The target was a DUF4325 domain-containing protein.

Target sequence: MNTIQIKAHVGGTSTNDEGCTLKYLLFPYFRDNVPVMVSFKGTTPMSSSFFNSSFGELIDEFGYDTFKSVVLPRDITASHLNLIKMYIKMHQQNETA

Starting nanobody, numbered sequentially along the chain: EVQLVESGGGLVQAGGSLRLSCVASGITFPDNALAWYRQPPGNERDWVATIVRSYTDYADSVKGRFTVSRDNAKNTLYLQMNSLEPEDTATYYCWDIKNDIWGQGTLVTVSS

Co-folded model of the target and the binder:
Amino acid sequence: MNTIQIKAHVGGTSTNDEGCTLKYLLFPYFRDNVPVMVSFKGTTPMSSSFFNSSFGELIDEFGYDTFKSVVLPRDITASHLNLIKMYIKMHQQNETA
Amino acid sequence: EVQLVESGGGLVQAGGSLRLSCVASGITFPDNALAWYRQPPGNERDWVATIVRSYTDYADSVKGRFTVSRDNAKNTLYLQMNSLEPEDTATYYCWDIKNDIWGQGTLVTVSS
């Protein structure tokens, strides 16, 4: 199984441009529905801008079920996971409102 | 009715071993990604290990000492913990990543 280390490819987890970089790295895995380990080692809690341009856009295109099957987190605390879950929940609720 | 229940925690001396179990009810785990997390006293709940089908991955602090496995026929996830250290003292939780369901935790205390 492949591993993508976020910090190897972006300077931080705060901007739309940084989020877009992660989106492009993950896109083939989403397209092919292939699981990949995503390492958060060395990152700070992601901003909403980073989330929206990365996981948010991938969820919009491929759906939440694909996101849950493809993105397998490692090196991440439960508190950072909860932040991401909050972004996902708000993203999905806003789409249905 | 979907629950994850951890067991196998207890008091053990440093250098000892324990095997934790996480039993699922109400669902079957054939394709789910499953993980172990732990929360030391006064600290955040942090990642320990993940299993997806036959693939396993571990936090650096436990690699070589802990082994995650599963028995899909029994809907059970295991964590074999060897060469335990006082720093391994924590409440251990299993997590079904896809369904976002956590167990209630099982306490492991490693005495020096």

All structures and binding outcomes here were predicted from modelled complexes, not measured.

## Mutant 1: V52L

The binder's V52, in CDR2, rested against target M1. With V52L, predicted affinity increased, and this mutant became the working design. Leucine reached target P35 and L72 as well as M1, while binder I97 gained contact with target P73. The longer side chain probably covered this hydrophobic patch more fully.

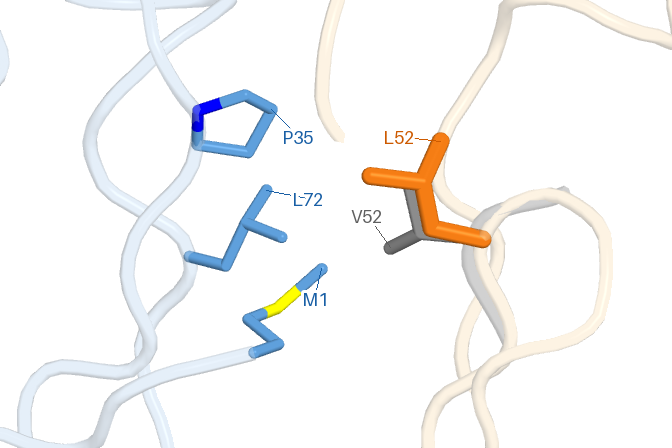
V52L beside target M1, P35 and L72, with the old side chain gray, the new one orange and target residues blue. Only one of the repeated predictions is pictured each time, with dashes for its possible hydrogen bonds; the text goes by what most predictions agree on, which may be fewer bonds.

## Mutant 2: T50R and Y55F

In the working design's CDR2, T50 touched target M37, and Y55 touched both M1 and M37. The T50R/Y55F mutant was predicted to bind far worse and was dropped. It could not be placed reliably on the target. Arginine may have been too bulky and charged beside methionine, though this pairing could not separate the substitutions.

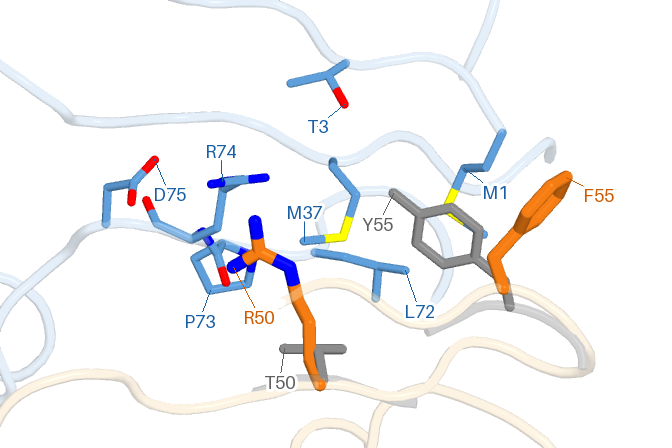
T50R and Y55F overlaid on the earlier pose, near target M1, M37 and R74.

## Mutant 3: D100K

CDR3 residue D100 lay against target K85 and formed a salt bridge with it. For the binder carrying D100K, modelled association was strongly disfavored relative to the working design. No dependable binding geometry emerged. Reversing the charge likely turned an attraction into repulsion between two lysines.

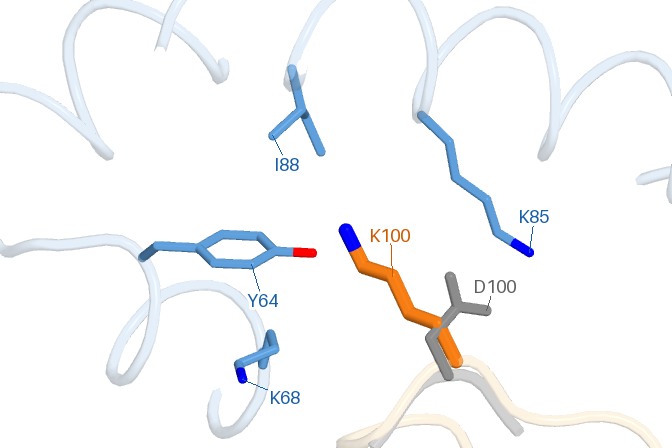
D100K overlaid on the earlier pose, near target K68, K85 and I88.

## Mutant 4: L34I and Y55F

The binder's L34, in CDR1, made no lasting target contact, whereas Y55 met target M1 and M37. The predicted affinity conferred by L34I with Y55F exceeded that of the working design, and both were carried forward.

I34 still lacked a steady contact, and F55 kept both methionines. Binder Y58 gained a backbone hydrogen bond to target R74 and binder E44 met target T77, while binder L52 lost target L72. Removing the hydroxyl may have suited the methionines, or I34 may have adjusted the nanobody's core, but neither substitution was tested alone.

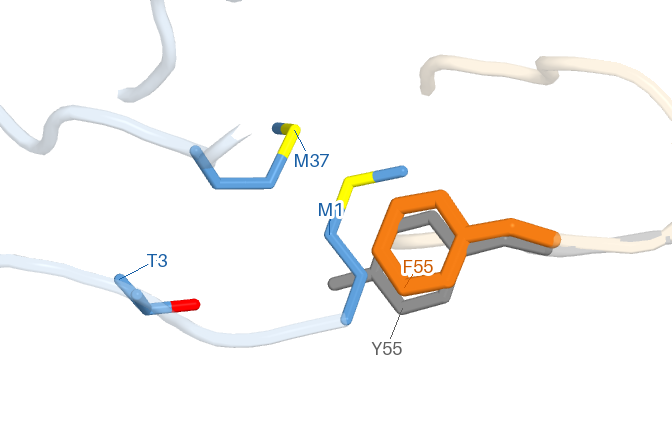
Y55F with target M1, T3 and M37.

## Mutant 5: F55L and W95I

Two binder aromatics became aliphatic: F55, which contacted target M1 and M37, and CDR3's W95, which lay against target P73 and L81. The F55L/W95I mutant's computed affinity fell sharply, and its position on the target was uncertain. The loss of either broad ring could have been responsible.

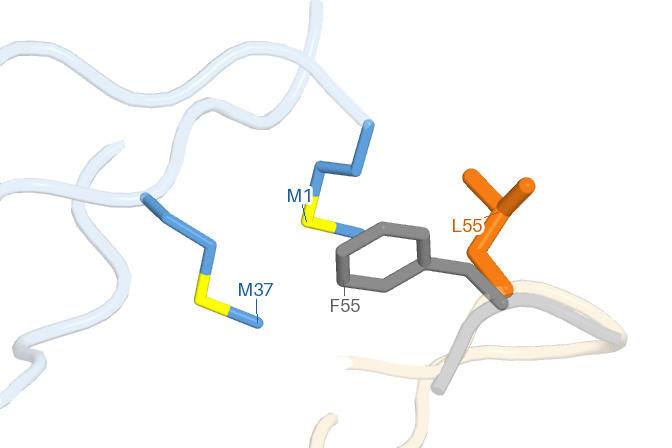
F55L with target M1 and M37.

## Mutant 6: F55L

Here F55L alone replaced the binder's ring beside target M1 and M37. This mutant was predicted to bind much worse than the working design. Leucine retained M1 but lost M37, and the backbone hydrogen bond from binder Y58 to target R74 disappeared. A flat ring probably supplied packing that a branched side chain could not, perhaps also steadying the neighboring backbone.

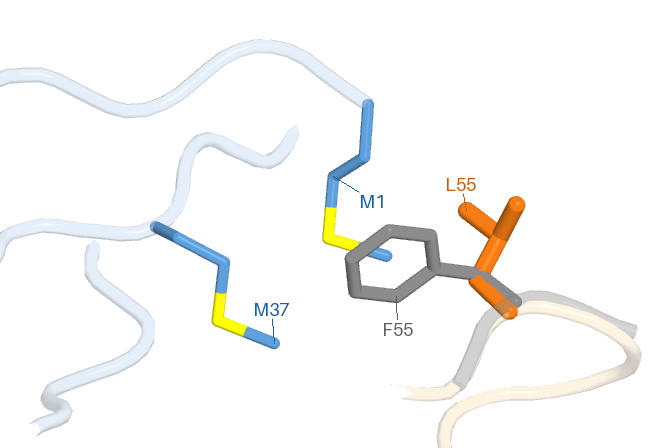
The single substitution F55L beside target M1 and M37.

## Mutant 7: I97V

I97, in CDR3, leaned on target P73. For the binder carrying I97V, predicted association was on par with the working design, which stayed unchanged. Valine only grazed target V71, L72 and P73. Since loosening this contact had little effect, isoleucine's packing was probably contributing little.

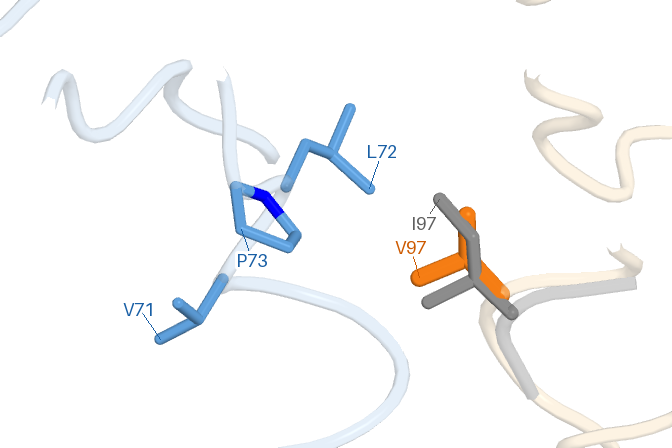
I97V with target V71, L72 and P73.

## Mutant 8: F55L and Y58S

In CDR2, F55 sat against target M1 and M37, and Y58 made a backbone hydrogen bond to target R74. The modelled affinity conferred by F55L with Y58S trailed that of the working design. L55 reached only M1, while S58 kept the hydrogen bond, which needed no tyrosine ring. The setback was smaller than with F55L alone, so serine may have partly compensated.

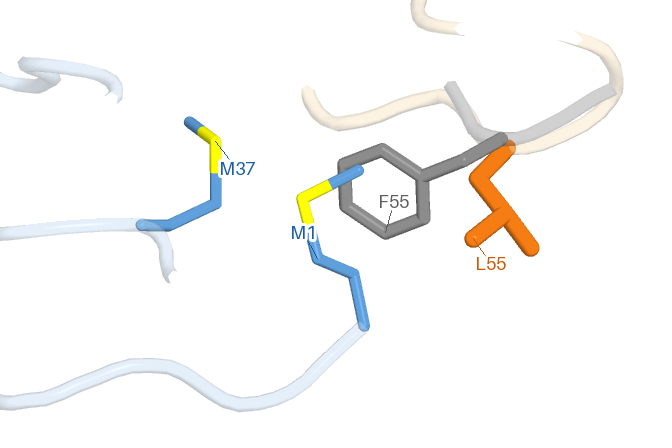
F55L in the double mutant, with target M1 and M37.

## Mutant 9: L52R

The binder's L52 now touched target P35. With L52R, predicted affinity decreased steeply, and no trustworthy arrangement of the complex was found. Arginine's charged tip was probably a poor match for a nonpolar patch that offered nothing to replace the surrounding water.

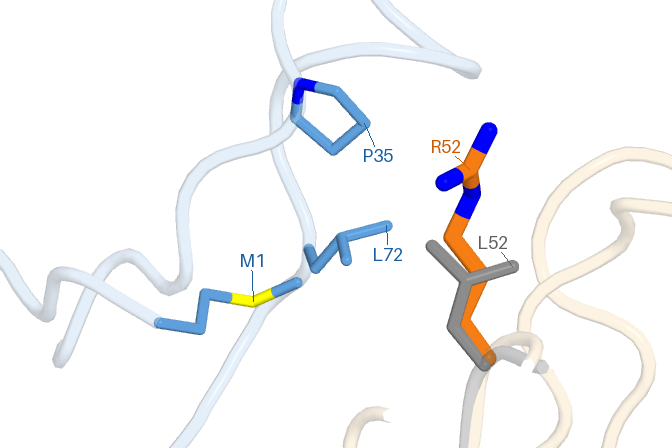
L52R with target M1, P35 and L72.

## Mutant 10: K98D

K98, in CDR3, only brushed target K68 and S69. The K98D mutant was predicted to bind far worse than the working design, and it lacked a reliable placement. The contacts did not explain this, since an acid near a target lysine might have seemed favorable.

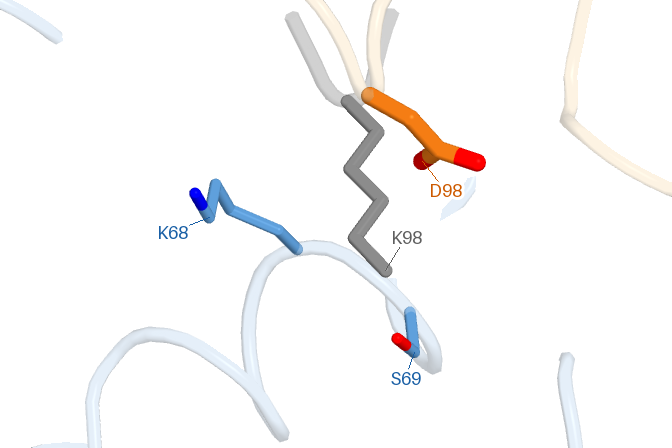
K98D overlaid on the earlier pose, near target K68 and S69.

## Mutant 11: F55V

F55V put a small, branched side chain where the binder's ring had met target M1 and M37. Computed association was disfavored relative to the working design. Valine, like leucine, held only M1, again suggesting a preference for an aromatic ring. The contacts did not reveal why valine cost less than leucine alone.

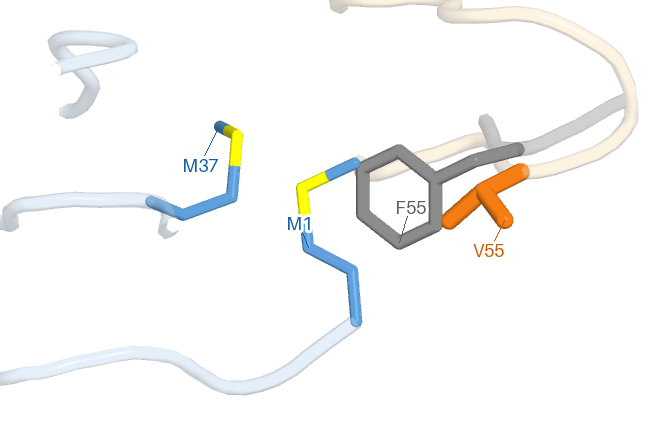
F55V with target M1 and M37.

## Mutant 12: W95I

The binder's W95 spanned target P73 and L81, and this time it was changed alone. The predicted affinity conferred by W95I fell far short of the working design's. No convincing bound position remained. Isoleucine is also hydrophobic, so tryptophan's size and flat face were probably what mattered.

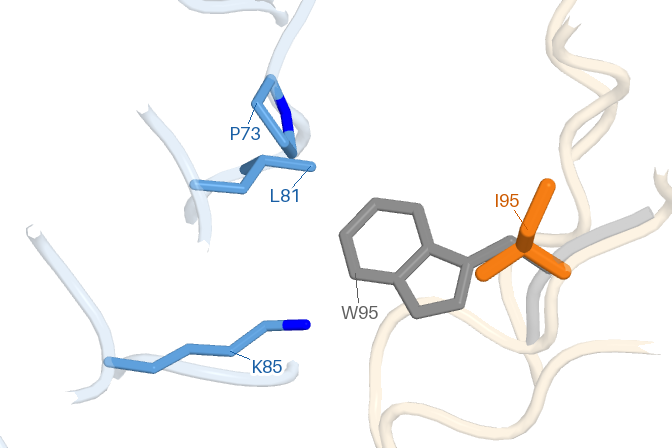
W95I overlaid on the earlier pose, near target P73, L81 and K85.

## Mutant 13: D57E

CDR2 residue D57 formed a salt bridge with target R74. With D57E, predicted affinity was roughly maintained, and the working design kept aspartate. Glutamate preserved the bridge and added packing against target M37 and R74. The shared negative charge apparently counted for more than the extra reach.

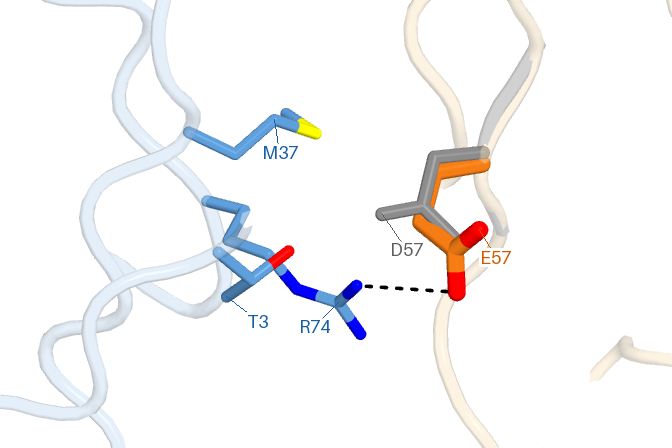
D57E with target T3, M37 and R74.

## Mutant 14: L52Y and F55Y

Binder L52 touched target P35, and binder F55 touched target M1 and M37. The L52Y/F55Y mutant was predicted to bind about as well as the working design and was not adopted. Y52 reached target M1, P35 and L72, while Y55 kept only M1. Target T77 gained contact with binder D46 but lost a hydrogen bond from binder E44. Gains and losses may have cancelled.

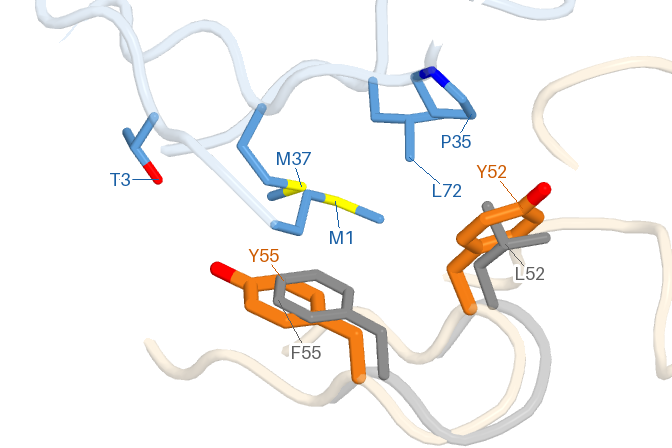
L52Y and F55Y with target M1, P35, M37 and L72.

## Mutant 15: T50E and D57Q

The binder's T50 adjoined target M37, and its D57 paired with target R74. With T50E and D57Q, modelled association was heavily disfavored relative to the working design, and the binding geometry was unresolved. Placing a charge beside methionine, removing the salt bridge, or both could have been the cause.

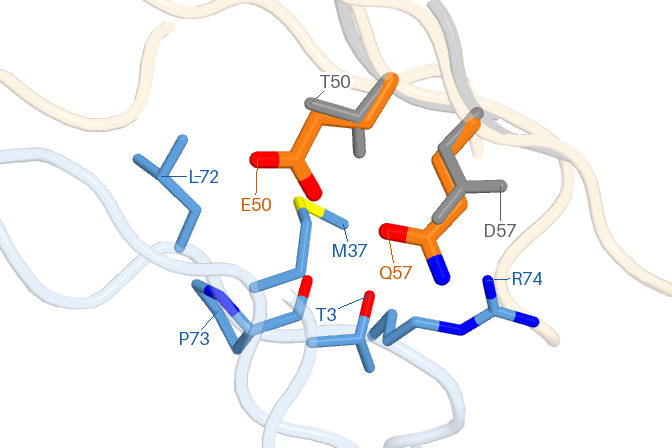
T50E and D57Q overlaid on the earlier pose, near target M37 and R74.

## Mutant 16: T50R and D100N

These substitutions replaced binder T50, next to target M37, and binder D100, the charged partner of target K85. The predicted affinity conferred by T50R with D100N lagged far behind the working design's. The complex could not be modelled with confidence. Arginine may have crowded the interface, and asparagine could not form a salt bridge, but their separate costs were unknown.

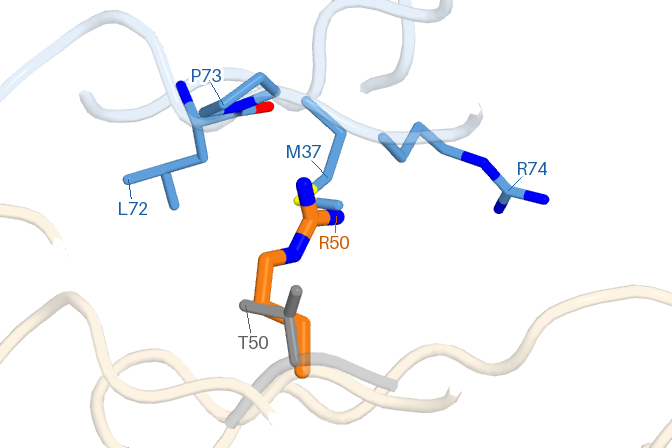
T50R overlaid on the earlier pose, near target M37, L72, P73 and R74.

## Mutant 17: I97N

I97N introduced a polar amide where the binder's isoleucine had rested on target P73. Predicted affinity increased, and this mutant became the working design.

N97 hydrogen-bonded to target K68, using both backbone and side chain, and to the backbone of target V71. In the binder's framework, W47 gained a backbone-to-backbone hydrogen bond with target I76, Y37 exchanged its hydrogen bond to I76 for packing, and W102 met target A78. Asparagine likely satisfied exposed backbone groups that neither isoleucine's nor valine's side chain could.

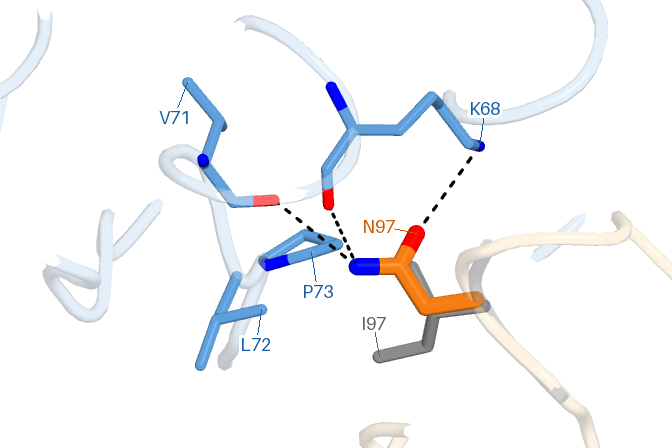
I97N with target K68, V71, L72 and P73.

## Mutant 18: W95Q and K98E

In CDR3, W95 covered target P73 and L81, while K98 skimmed target K68. The W95Q/K98E mutant was predicted to bind far worse than the new working design, with no credible placement. Losing the ring and reversing the charge each echoed an earlier setback, so both may have contributed.

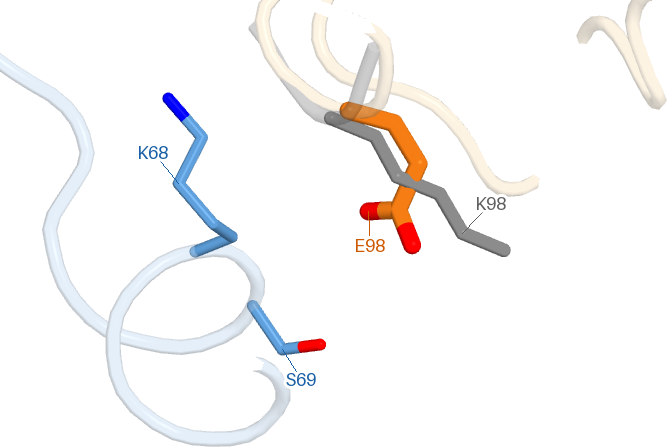
K98E overlaid on the earlier pose, near target K68 and S69.

## The final design

The best design overall was mutant 17, carrying L34I, V52L, Y55F and I97N. It was predicted to bind far better than the starting nanobody, with a confidently modelled interface.

Final sequence: EVQLVESGGGLVQAGGSLRLSCVASGITFPDNAIAWYRQPPGNERDWVATILRSFTDYADSVKGRFTVSRDNAKNTLYLQMNSLEPEDTATYYCWDNKNDIWGQGTLVTVSS

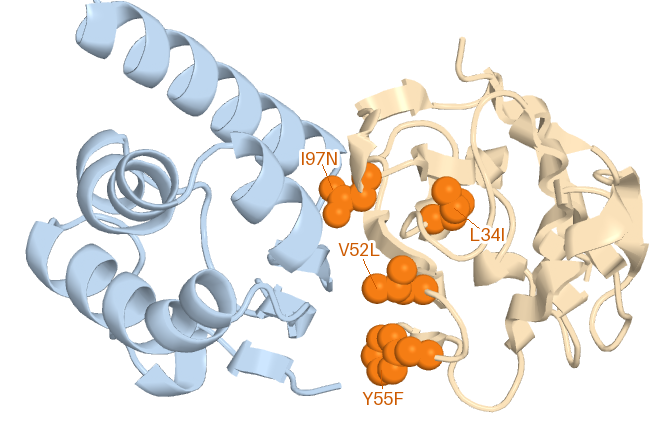
The whole final complex, with the target pale blue, the binder pale orange and side chains that differ from the start as orange spheres.

## What this target wanted

In the binder's CDR2, the predictions favored a sizeable uncharged residue at 52, such as leucine, against target P35, and an aromatic ring at 55 beside target M1 and M37. In CDR3, they favored tryptophan at 95 over target P73 and L81, and asparagine at 97 to hydrogen-bond with the target backbone at K68 and V71.

The favored design also kept binder acids at 57, 60 and 100, opposite target R74, K41 and K85 respectively, although 60 was never varied. Binder framework residues Y37, E44, R45, W47 and W102, also unvaried, lined the target stretch from R74 to L81.

The predictions argued against aliphatic replacements at binder positions 55 and 95, arginine at 52, and charge reversal at 98 or 100. They also disfavored a charge at binder position 50, though this was only tried alongside other substitutions.